Side-chain swaps in an antibody against a Hyphomicrobiales transcriptional regulatory protein

The starting design was an antibody Fv set across a helix, strands and loops of a transcriptional regulatory protein from Hyphomicrobiales.

Target, possibly one domain of the protein: MVKDTIERDMEIENCPIRNILDRVGDKWSVLIISMLADEPRRFNELKRMIGDITQRVLTSTLRKLEADGLISRHVEPSSPPKVTYALTDLGRDLLETLKPLIIWAKDNFDDILLSRSQFEG

Starting design, numbered sequentially along each chain: VH: QVQLVESGGGVVQPGRSLRLSCAASGFTFSKRRMHWVRQAPGKGLEWVAVISTRLNNTYYTDSVKGRFTISRDNSKNTLYLQMNTLRAEDTAVYYCARDLNESRLSVYYAMDVWGKGTTVTVSS VL: DIQMTQSPSSLSASVGDRVTITCRASQSISIFLNWYQQKPGKAPKLLIYAASKLQSGVPSRFSGSGSGTDFTLTISSLQPEDFATYYCQQSFTNIWTFGGGTKVEIK

Co-folded model of the target and the binder:
């Protein structure tokens, strides 16, 4: 029933919950997944749509998402080559799982802002 | 042998409902996205809807959104299309189609296996 | 929605001719375009996916090219069994659209 503390520690890097929290707790990852909901996008398009992300951070975040199989990168044959990112079905399932949370955030953000403004710490 | 067999077509009056079925065999049904495509008499192909795997994410062409519901029963290897509030412009041959994509990690989507179709006629 | 414009709407050609059918998307769809063949009274058949990838069992006389907005299906040497209507279809967005079709008639 209760895991041995040693066995749990040895499994930390393979814990599915921790791995998913690394993605859903990373605002850049969630924003990128959301920006890909309706259609694939190019790197510069994603950078422009997010606005406040650096090229280095966007690059590293896209690599993590691709490594996890949540997005796929495609090279369009042209001169210069054009790179497009698309959600995989795995990434789309994650997005659909996140949607209730995103909706909750949008619906409750004014109340959160009110609480913040009244907080004196 | 990979096979898709549609059924449930017929002649109905406008405003009525029909439910189409598509029986699948010869492949792992639960791992494949499934589509409905229709073709009005003498007209081209029109994509209608898709349902994904696992979470059954669905997308519809605008003309059927809110009236049609795509669904699947993986235990019966069967795809469905519930068509409510039928209109004359819904008259068509309806095809069931399997997506070629076998992997949740690939983004290459296309319809690689098709049924023979079932005819829906909506007329007064 | 992405509109797909095929041209020509129909053509006649002789056995052995090189036939080219074009498809234009209303916005860039990268390489996410498929080609289908439909013979009278039959269901469509997939020929090409991802703009240029030949589906298993499709003769090598069929080829696809293009990216972005402009795509081409080529039949290098038309055969009698190639009498059919050909459709392009974008898979770029969640809502798929077909071109209007190109009917190929054998002289």
């Amino acid at each position: 029933m209760v895991k041995d503390t040693i066995e749990r520690d040895m499994e930390i890097e393979n814990c599915p919950i921790r791995n998913i929290l690394d993605r859903v707790g990373d605002k850049w990852s969630v924003l990128i997944i959301s920006m890909l909901a309706d259609e694939p996008r190019r790197f510069n398009e994603l950078k422009r749509m997010i606005g406040d992300i650096t090229q280095r951070v966007l690059t590293s975040t896209l690599r993590k998402l691709e490594a996890d199989g949540l997005i796929s990168r495609h090279v369009e044959p042209s001169s210069p080559p054009k790179v497009t990112y698309a959600l995989t079905d795995l990434g789309r399932d994650l997005l659909e799982t996140l949607k209730p949370l995103i909706i909750w955030a949008k619906d409750n953000f004014d109340d959160i802002l009110l609480s913040r403004s009244q907080f004196e710490g | 042998q990979v096979q898709l067999v549609e059924s449930g077509g017929g002649v109905v009056q406008p405003g009525r409902s029909l439910r189409l079925s598509c029986a699948a065999s010869g492949f792992t049904f639960s791992k494949r996205r499934m589509h409905w495509v229709r073709q009005a008499p003498g007209k081209g192909l029109e994509w209608v809807a898709v349902i994904s795997t696992r979470l059954n994410n669905t997308y519809y062409t605008d003309s059927v959104k809110g009236r049609f519901t795509i669904s699947r029963d993986n235990s019966k290897n069967t795809l469905y299309l519930q068509m409510n509030t039928l209109r004359a412009e819904d008259t068509a041959v309806y095809y069931c189609a399997r997506d070629l994509n076998e992997s949740r990690l690939s983004v290459y989507y296309a319809m690689d296996v098709w049924g023979k179709g079932t005819t829906v006629t909506v007329s007064s | 929605d992405i509109q797909m414009t095929q041209s020509p709407s129909s053509l006649s050609a002789s056995v052995g001719d090189r036939v080219t059918i074009t498809c234009r998307a209303s916005q860039s769809i990268s390489i996410f375009l498929n080609w289908y063949q439909q013979k009278p009274g039959k269901a469509p058949k997939l020929l090409i996916y991802a703009a240029s990838k030949l589906q298993s069992g499709v003769p090598s006389r069929f080829s696809g090219s293009g990216s972005g907005t402009d795509f081409t299906l080529t039949i290098s040497s038309l055969q009698p069994e190639d009498f059919a209507t050909y459709y392009c279809q974008q898979s770029f967005t969640n809502i798929w659209t077909f071109g209007g079709g190109t009917k190929v008639e054998i002289k």

Heavy CDR3 lay centrally. There, heavy R104 made backbone hydrogen bonds with target D89 and L90 and a salt bridge with target D93, while heavy R33 in CDR1 paired with D89. Heavy CDR2 lay along the same helix, and the light chain reached target E39, P40, H74 and E76. All structures and binding effects described here were computed, not measured.

The first variant, heavy S52T + V107S, came out ahead in the prediction. In CDR3, valine had rested against target S72, H74, A86 and T88. Serine instead hydrogen-bonded to target S72 and the L87 backbone, suggesting that this patch suited a small polar group. Heavy position 52 in CDR2 made no steady contact either way, though neither swap was tested alone. Both entered the running best.

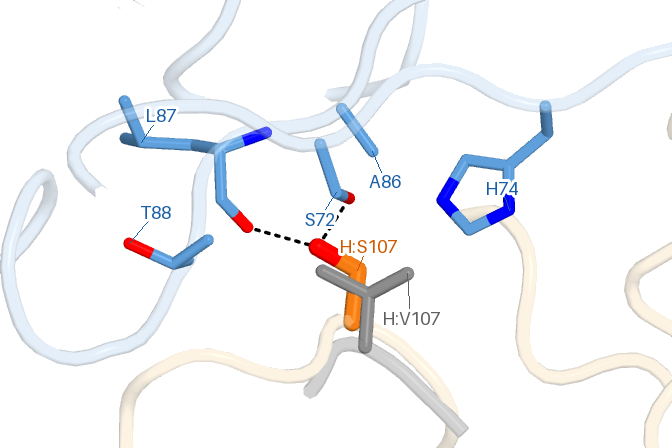
Heavy V107S beside target S72, H74 and L87, with the old side chain gray, the new one orange and the target blue. These views use one predicted model apiece and draw its polar contacts as dashes; only those that persist from model to model count as bonds in the text.

Light S30F + F32Y + N94I fell far behind in the prediction. In CDR1, light F30 traded serine's hydrogen bond to target E76 for packing against P40 and R42, and light Y32 lost target H74. In CDR3, isoleucine could not reproduce asparagine's hydrogen bonds to target R92 and the A37 backbone. The new packing apparently did not repay the lost polar contacts.

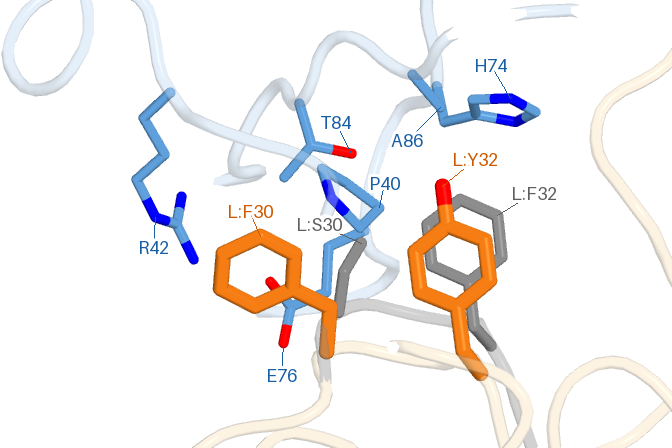
Light S30F + F32Y near target P40, R42, H74, E76 and T84.

Predicted affinity was much lower for heavy Y109L + light S30K + light N94K. The original side chains had all formed hydrogen bonds: heavy Y109 to target D89, light S30 to target E76, and light N94 to target A37 and R92. No reliable pose emerged, so repulsion between light K94 and target R92 remained only a possibility.

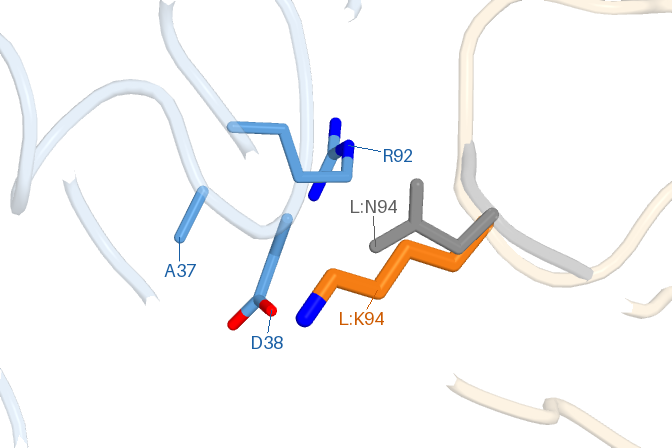
Light N94K laid onto the earlier pose, near target A37, D38 and R92.

Heavy N57R + light S30N was predicted to weaken binding greatly. Heavy N57 in CDR2 had touched target E96. Arginine made a salt bridge there but also approached the positive target R92 and K99, which may have outweighed the attraction. Light N30 hydrogen-bonded to target T84, whereas serine had bonded to E76.

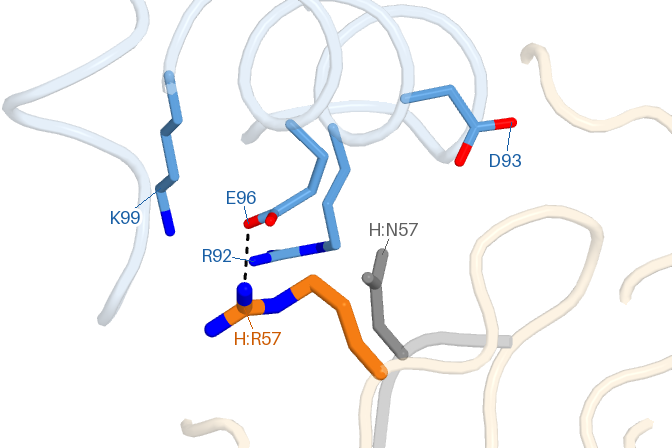
Heavy N57R among target R92, E96 and K99.

Heavy L55H + heavy L105I + light S28K left predicted affinity about the same and was not kept. Heavy H55 added a hydrogen bond to target D93, where leucine had only packed. However, heavy I105 lost contact with target L90, and light K28 brought positive charge near target R42 and K82. Gains and losses may have cancelled.

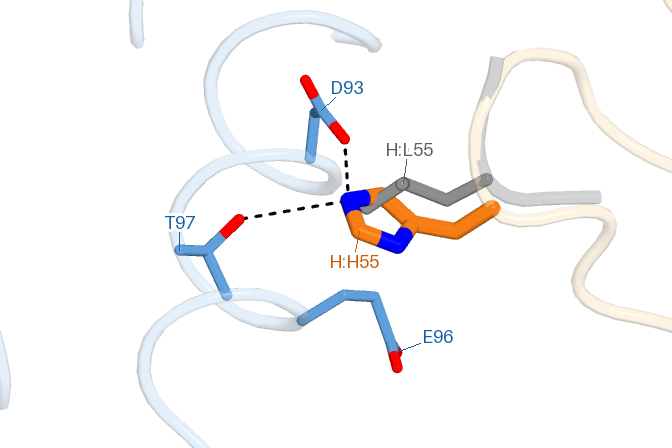
Heavy L55H beside target D93, E96 and T97.

Heavy R54K + S106D + Y108K was superior by the score and became the running best. In CDR3, heavy K108 still lay against target H74 but lacked tyrosine's hydrogen bond, while heavy positions 54 and 106 only grazed the target before and after. Elsewhere, hydrogen bonds returned between heavy N57 and target D93 and between light Q27 and target E39. The swapped residues' own contacts did not explain the gain.

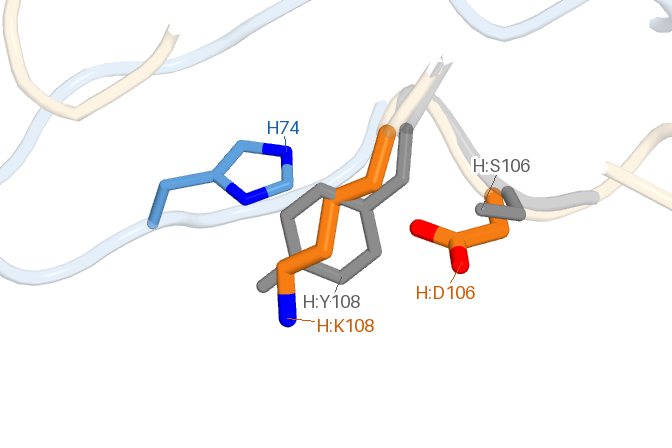
Heavy Y108K + S106D near target H74.

Heavy N56D + heavy N101S + light I31D came out about level in the prediction, so the running best stood. Neither heavy position held a steady contact before or after. In light CDR1, isoleucine had leaned on target E76, whereas aspartate merely brushed H74. Heavy Y59 also lost its hydrogen bond to target R92, with no evident net cost.

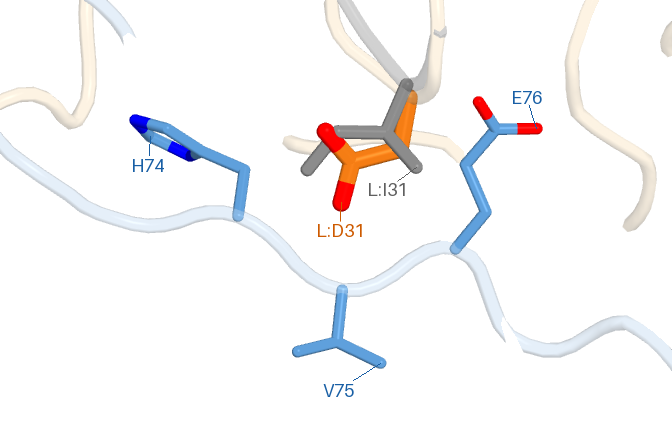
Light I31D near target H74, V75 and E76.

Heavy L105K + heavy S107D + light S30A was expected to hurt binding. Heavy D107 bonded to target H74 but gave up serine's bonds to S72 and L87. Heavy K105 lost leucine's hydrophobic contact with target L90, and light A30 scarcely reached target E76 and T84. Each swap plausibly loosened a good fit.

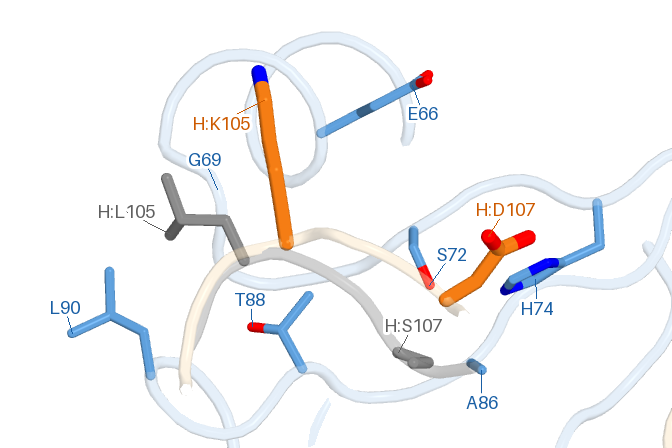
Heavy S107D + L105K with target G69, S72, H74 and L90.

The prediction put heavy R33S + light Q27N + light F92E far behind. These swaps removed the arginine paired with target D89, shortened the amide bonded to target E39, and replaced the ring covering target E39 and P40 with an acid. The charge changes seemed ill suited to such acidic partners, but the complex was too uncertain to confirm this.

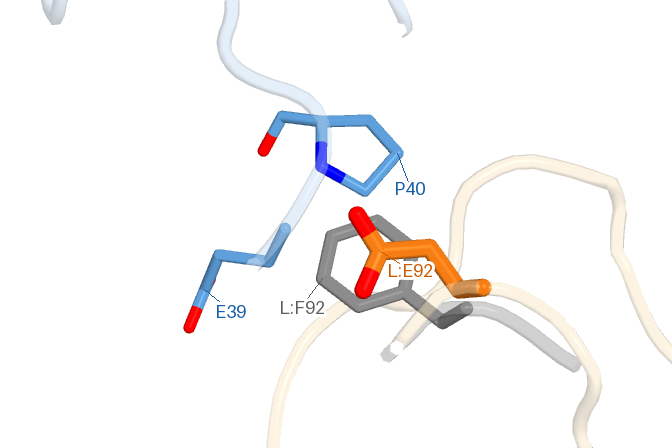
Light F92E laid onto the earlier pose, beside target E39 and P40.

Light F92M + T93K, both in CDR3, was far inferior by the score. Phenylalanine had covered target E39 and P40, while threonine had hardly touched D38 and E39. The variant could not be placed with confidence. Since both replacements of light F92 accompanied this result, a flat ring against proline may have mattered, although neither was tested alone.

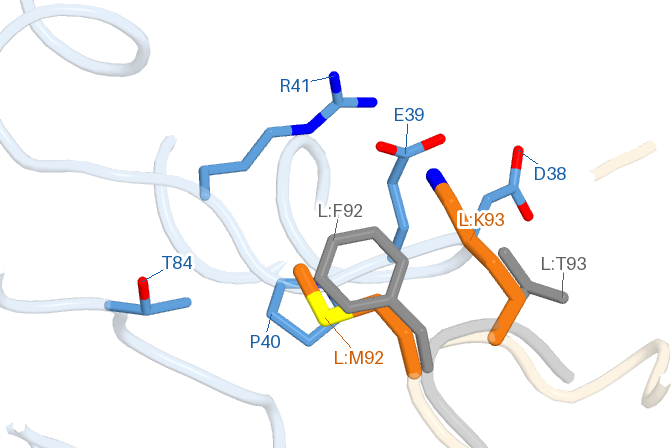
Light F92M + T93K laid onto the earlier pose, near target D38, E39 and P40.

With heavy Y59T + heavy Y109F + light Q27N, predicted affinity was much lower. Heavy T59 no longer reached target R92, and light N27 no longer reached target E39. Heavy F109 lacked tyrosine's hydroxyl and lost the hydrogen bond to target D89. New contacts between light N94 and target D38 apparently could not compensate. Even conservative swaps can leave a polar partner out of reach.

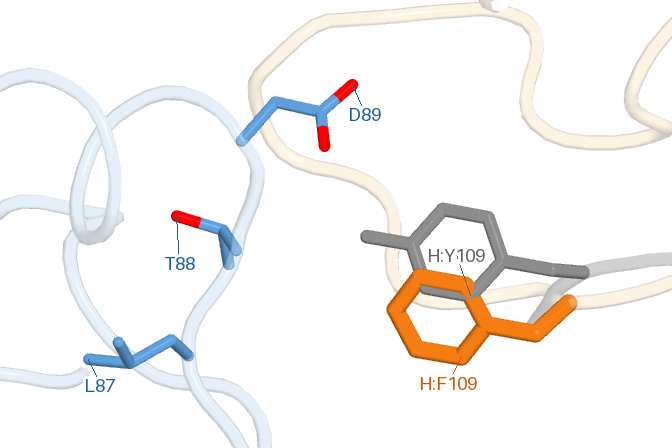
Heavy Y109F beside target L87, T88 and D89.

Heavy K54R + heavy Y109S + light S28D came out behind in the prediction. Restored heavy R54 remained peripheral, and heavy S109 lost the bond to target D89. Light D28 turned a glancing contact into a salt bridge with target R42 but also sat near the negative E76. The lost bond or the repulsion could have offset that bridge.

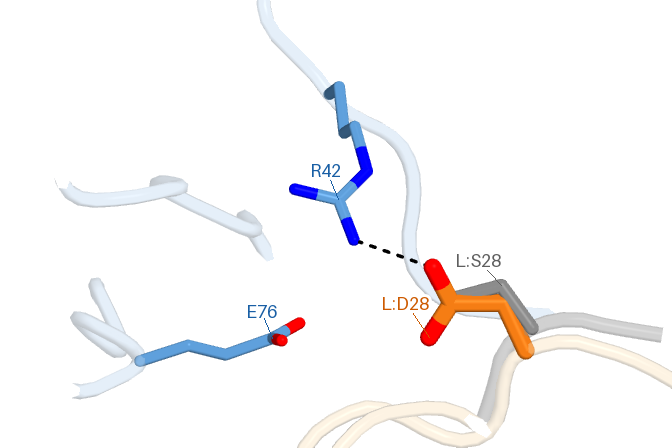
Light S28D near target R42 and E76.

Heavy L55N + light S30H was predicted to weaken binding. Heavy N55 kept leucine's contact with target D93 and added a bond to its backbone. Light H30 left target E76, touching R42 and bonding to T84. Extra hydrogen bonds need not help, perhaps because polar groups must shed water to form them.

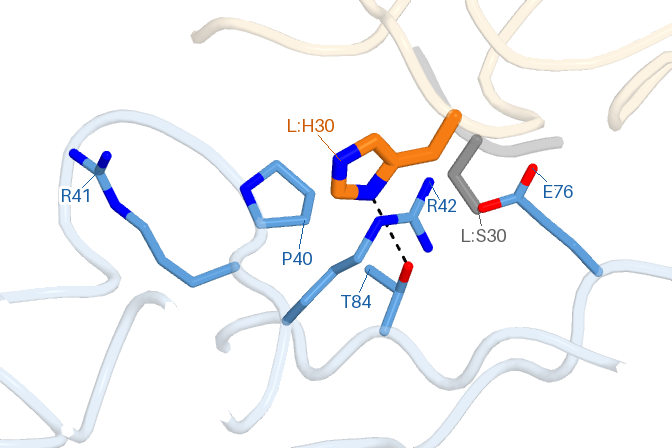
Light S30H among target R42, E76 and T84.

Heavy R104N + heavy K108H + light T93D was expected to hurt binding severely. Heavy N104 retained the backbone bonds to target D89 and L90 but lost the salt bridge to D93 and the packing on L90. Heavy H108 had little contact left with target H74, and light position 93 stayed marginal. Losing arginine's reach and charge seemed the likeliest cause.

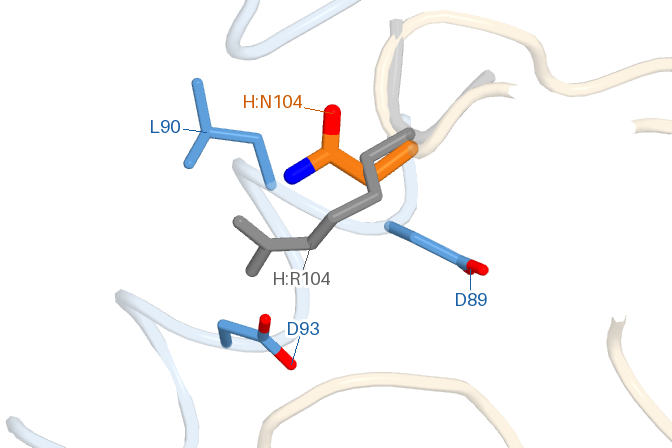
Heavy R104N with target D89, L90 and D93.

Predicted affinity was higher for heavy N56D + light I31D + light W96L, which became the running best. Light D31 again gave up packing on target E76, and the other two positions had no steady contact before or after. New hydrogen bonds joined the backbones of heavy D106 and target D89, light S28 and target R42, and the light G68 backbone and target E76. The same two aspartates had been neutral alongside heavy N101S, so light W96L in CDR3, or keeping heavy N101, may have helped indirectly.

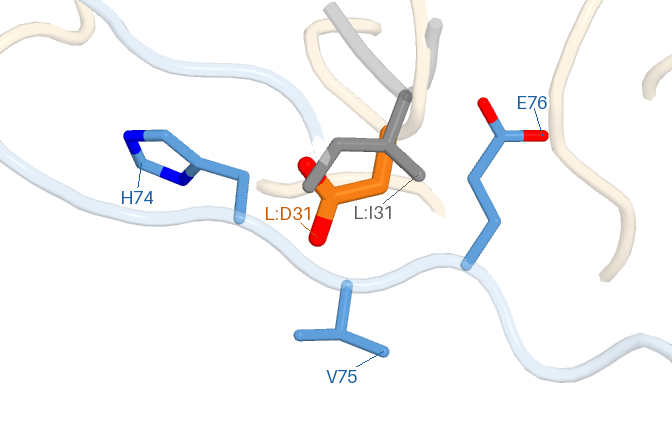
Light I31D beside target H74, V75 and E76.

Heavy Y59L + R104I + L105P was far inferior by the score. Tyrosine had rested on target R92, arginine had held target D89, L90 and D93, and leucine had covered target G69 and L90. No trustworthy pose resulted. Isoleucine cannot form a salt bridge, and proline may have distorted the CDR3 backbone.

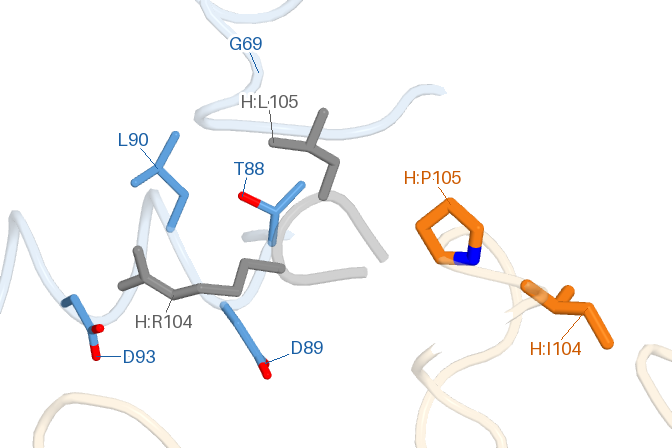
Heavy L105P + R104I laid onto the earlier pose, near target G69, D89, L90 and D93.

The overall best carried heavy S52T + R54K + N56D + S106D + V107S + Y108K and light I31D + W96L. It came out far ahead of the start in the prediction, with a confidently modelled interface.

Final design: VH: QVQLVESGGGVVQPGRSLRLSCAASGFTFSKRRMHWVRQAPGKGLEWVAVITTKLDNTYYTDSVKGRFTISRDNSKNTLYLQMNTLRAEDTAVYYCARDLNESRLDSKYAMDVWGKGTTVTVSS VL: DIQMTQSPSSLSASVGDRVTITCRASQSISDFLNWYQQKPGKAPKLLIYAASKLQSGVPSRFSGSGSGTDFTLTISSLQPEDFATYYCQQSFTNILTFGGGTKVEIK

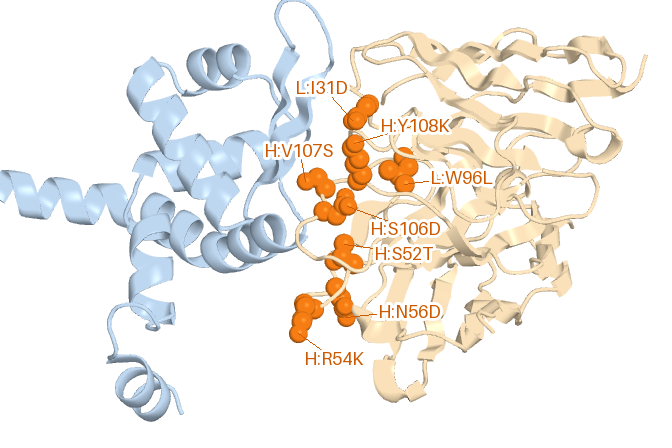
The final complex, with the target pale blue, the binder pale orange and side chains differing from the start as orange spheres.

The predictions favored a binder anchored on the target's acidic helix, with arginines at heavy 33 and 104 facing target D89 and D93, and leucine at heavy 105 against target G69 and L90. They also favored a small hydroxyl at heavy 107 for target S72 and L87, and tyrosine at heavy 59 against target R92. On the light chain, the preferred residues were phenylalanines at 32 and 92 around target P40, glutamine at 27 to reach target E39, and serine at 30 beside target E76. Heavy Y109 and light N94 also seemed worth keeping, although neither was among the final steady contacts.

The predictions disfavored shortening these side chains, enlarging light 30, or adding a charge where the target set opposite charges side by side, as at R92 and E96 or R42 and E76. Because every variant combined swaps, these preferences remained inferences, and some predicted gains came with changes that scarcely touched the target.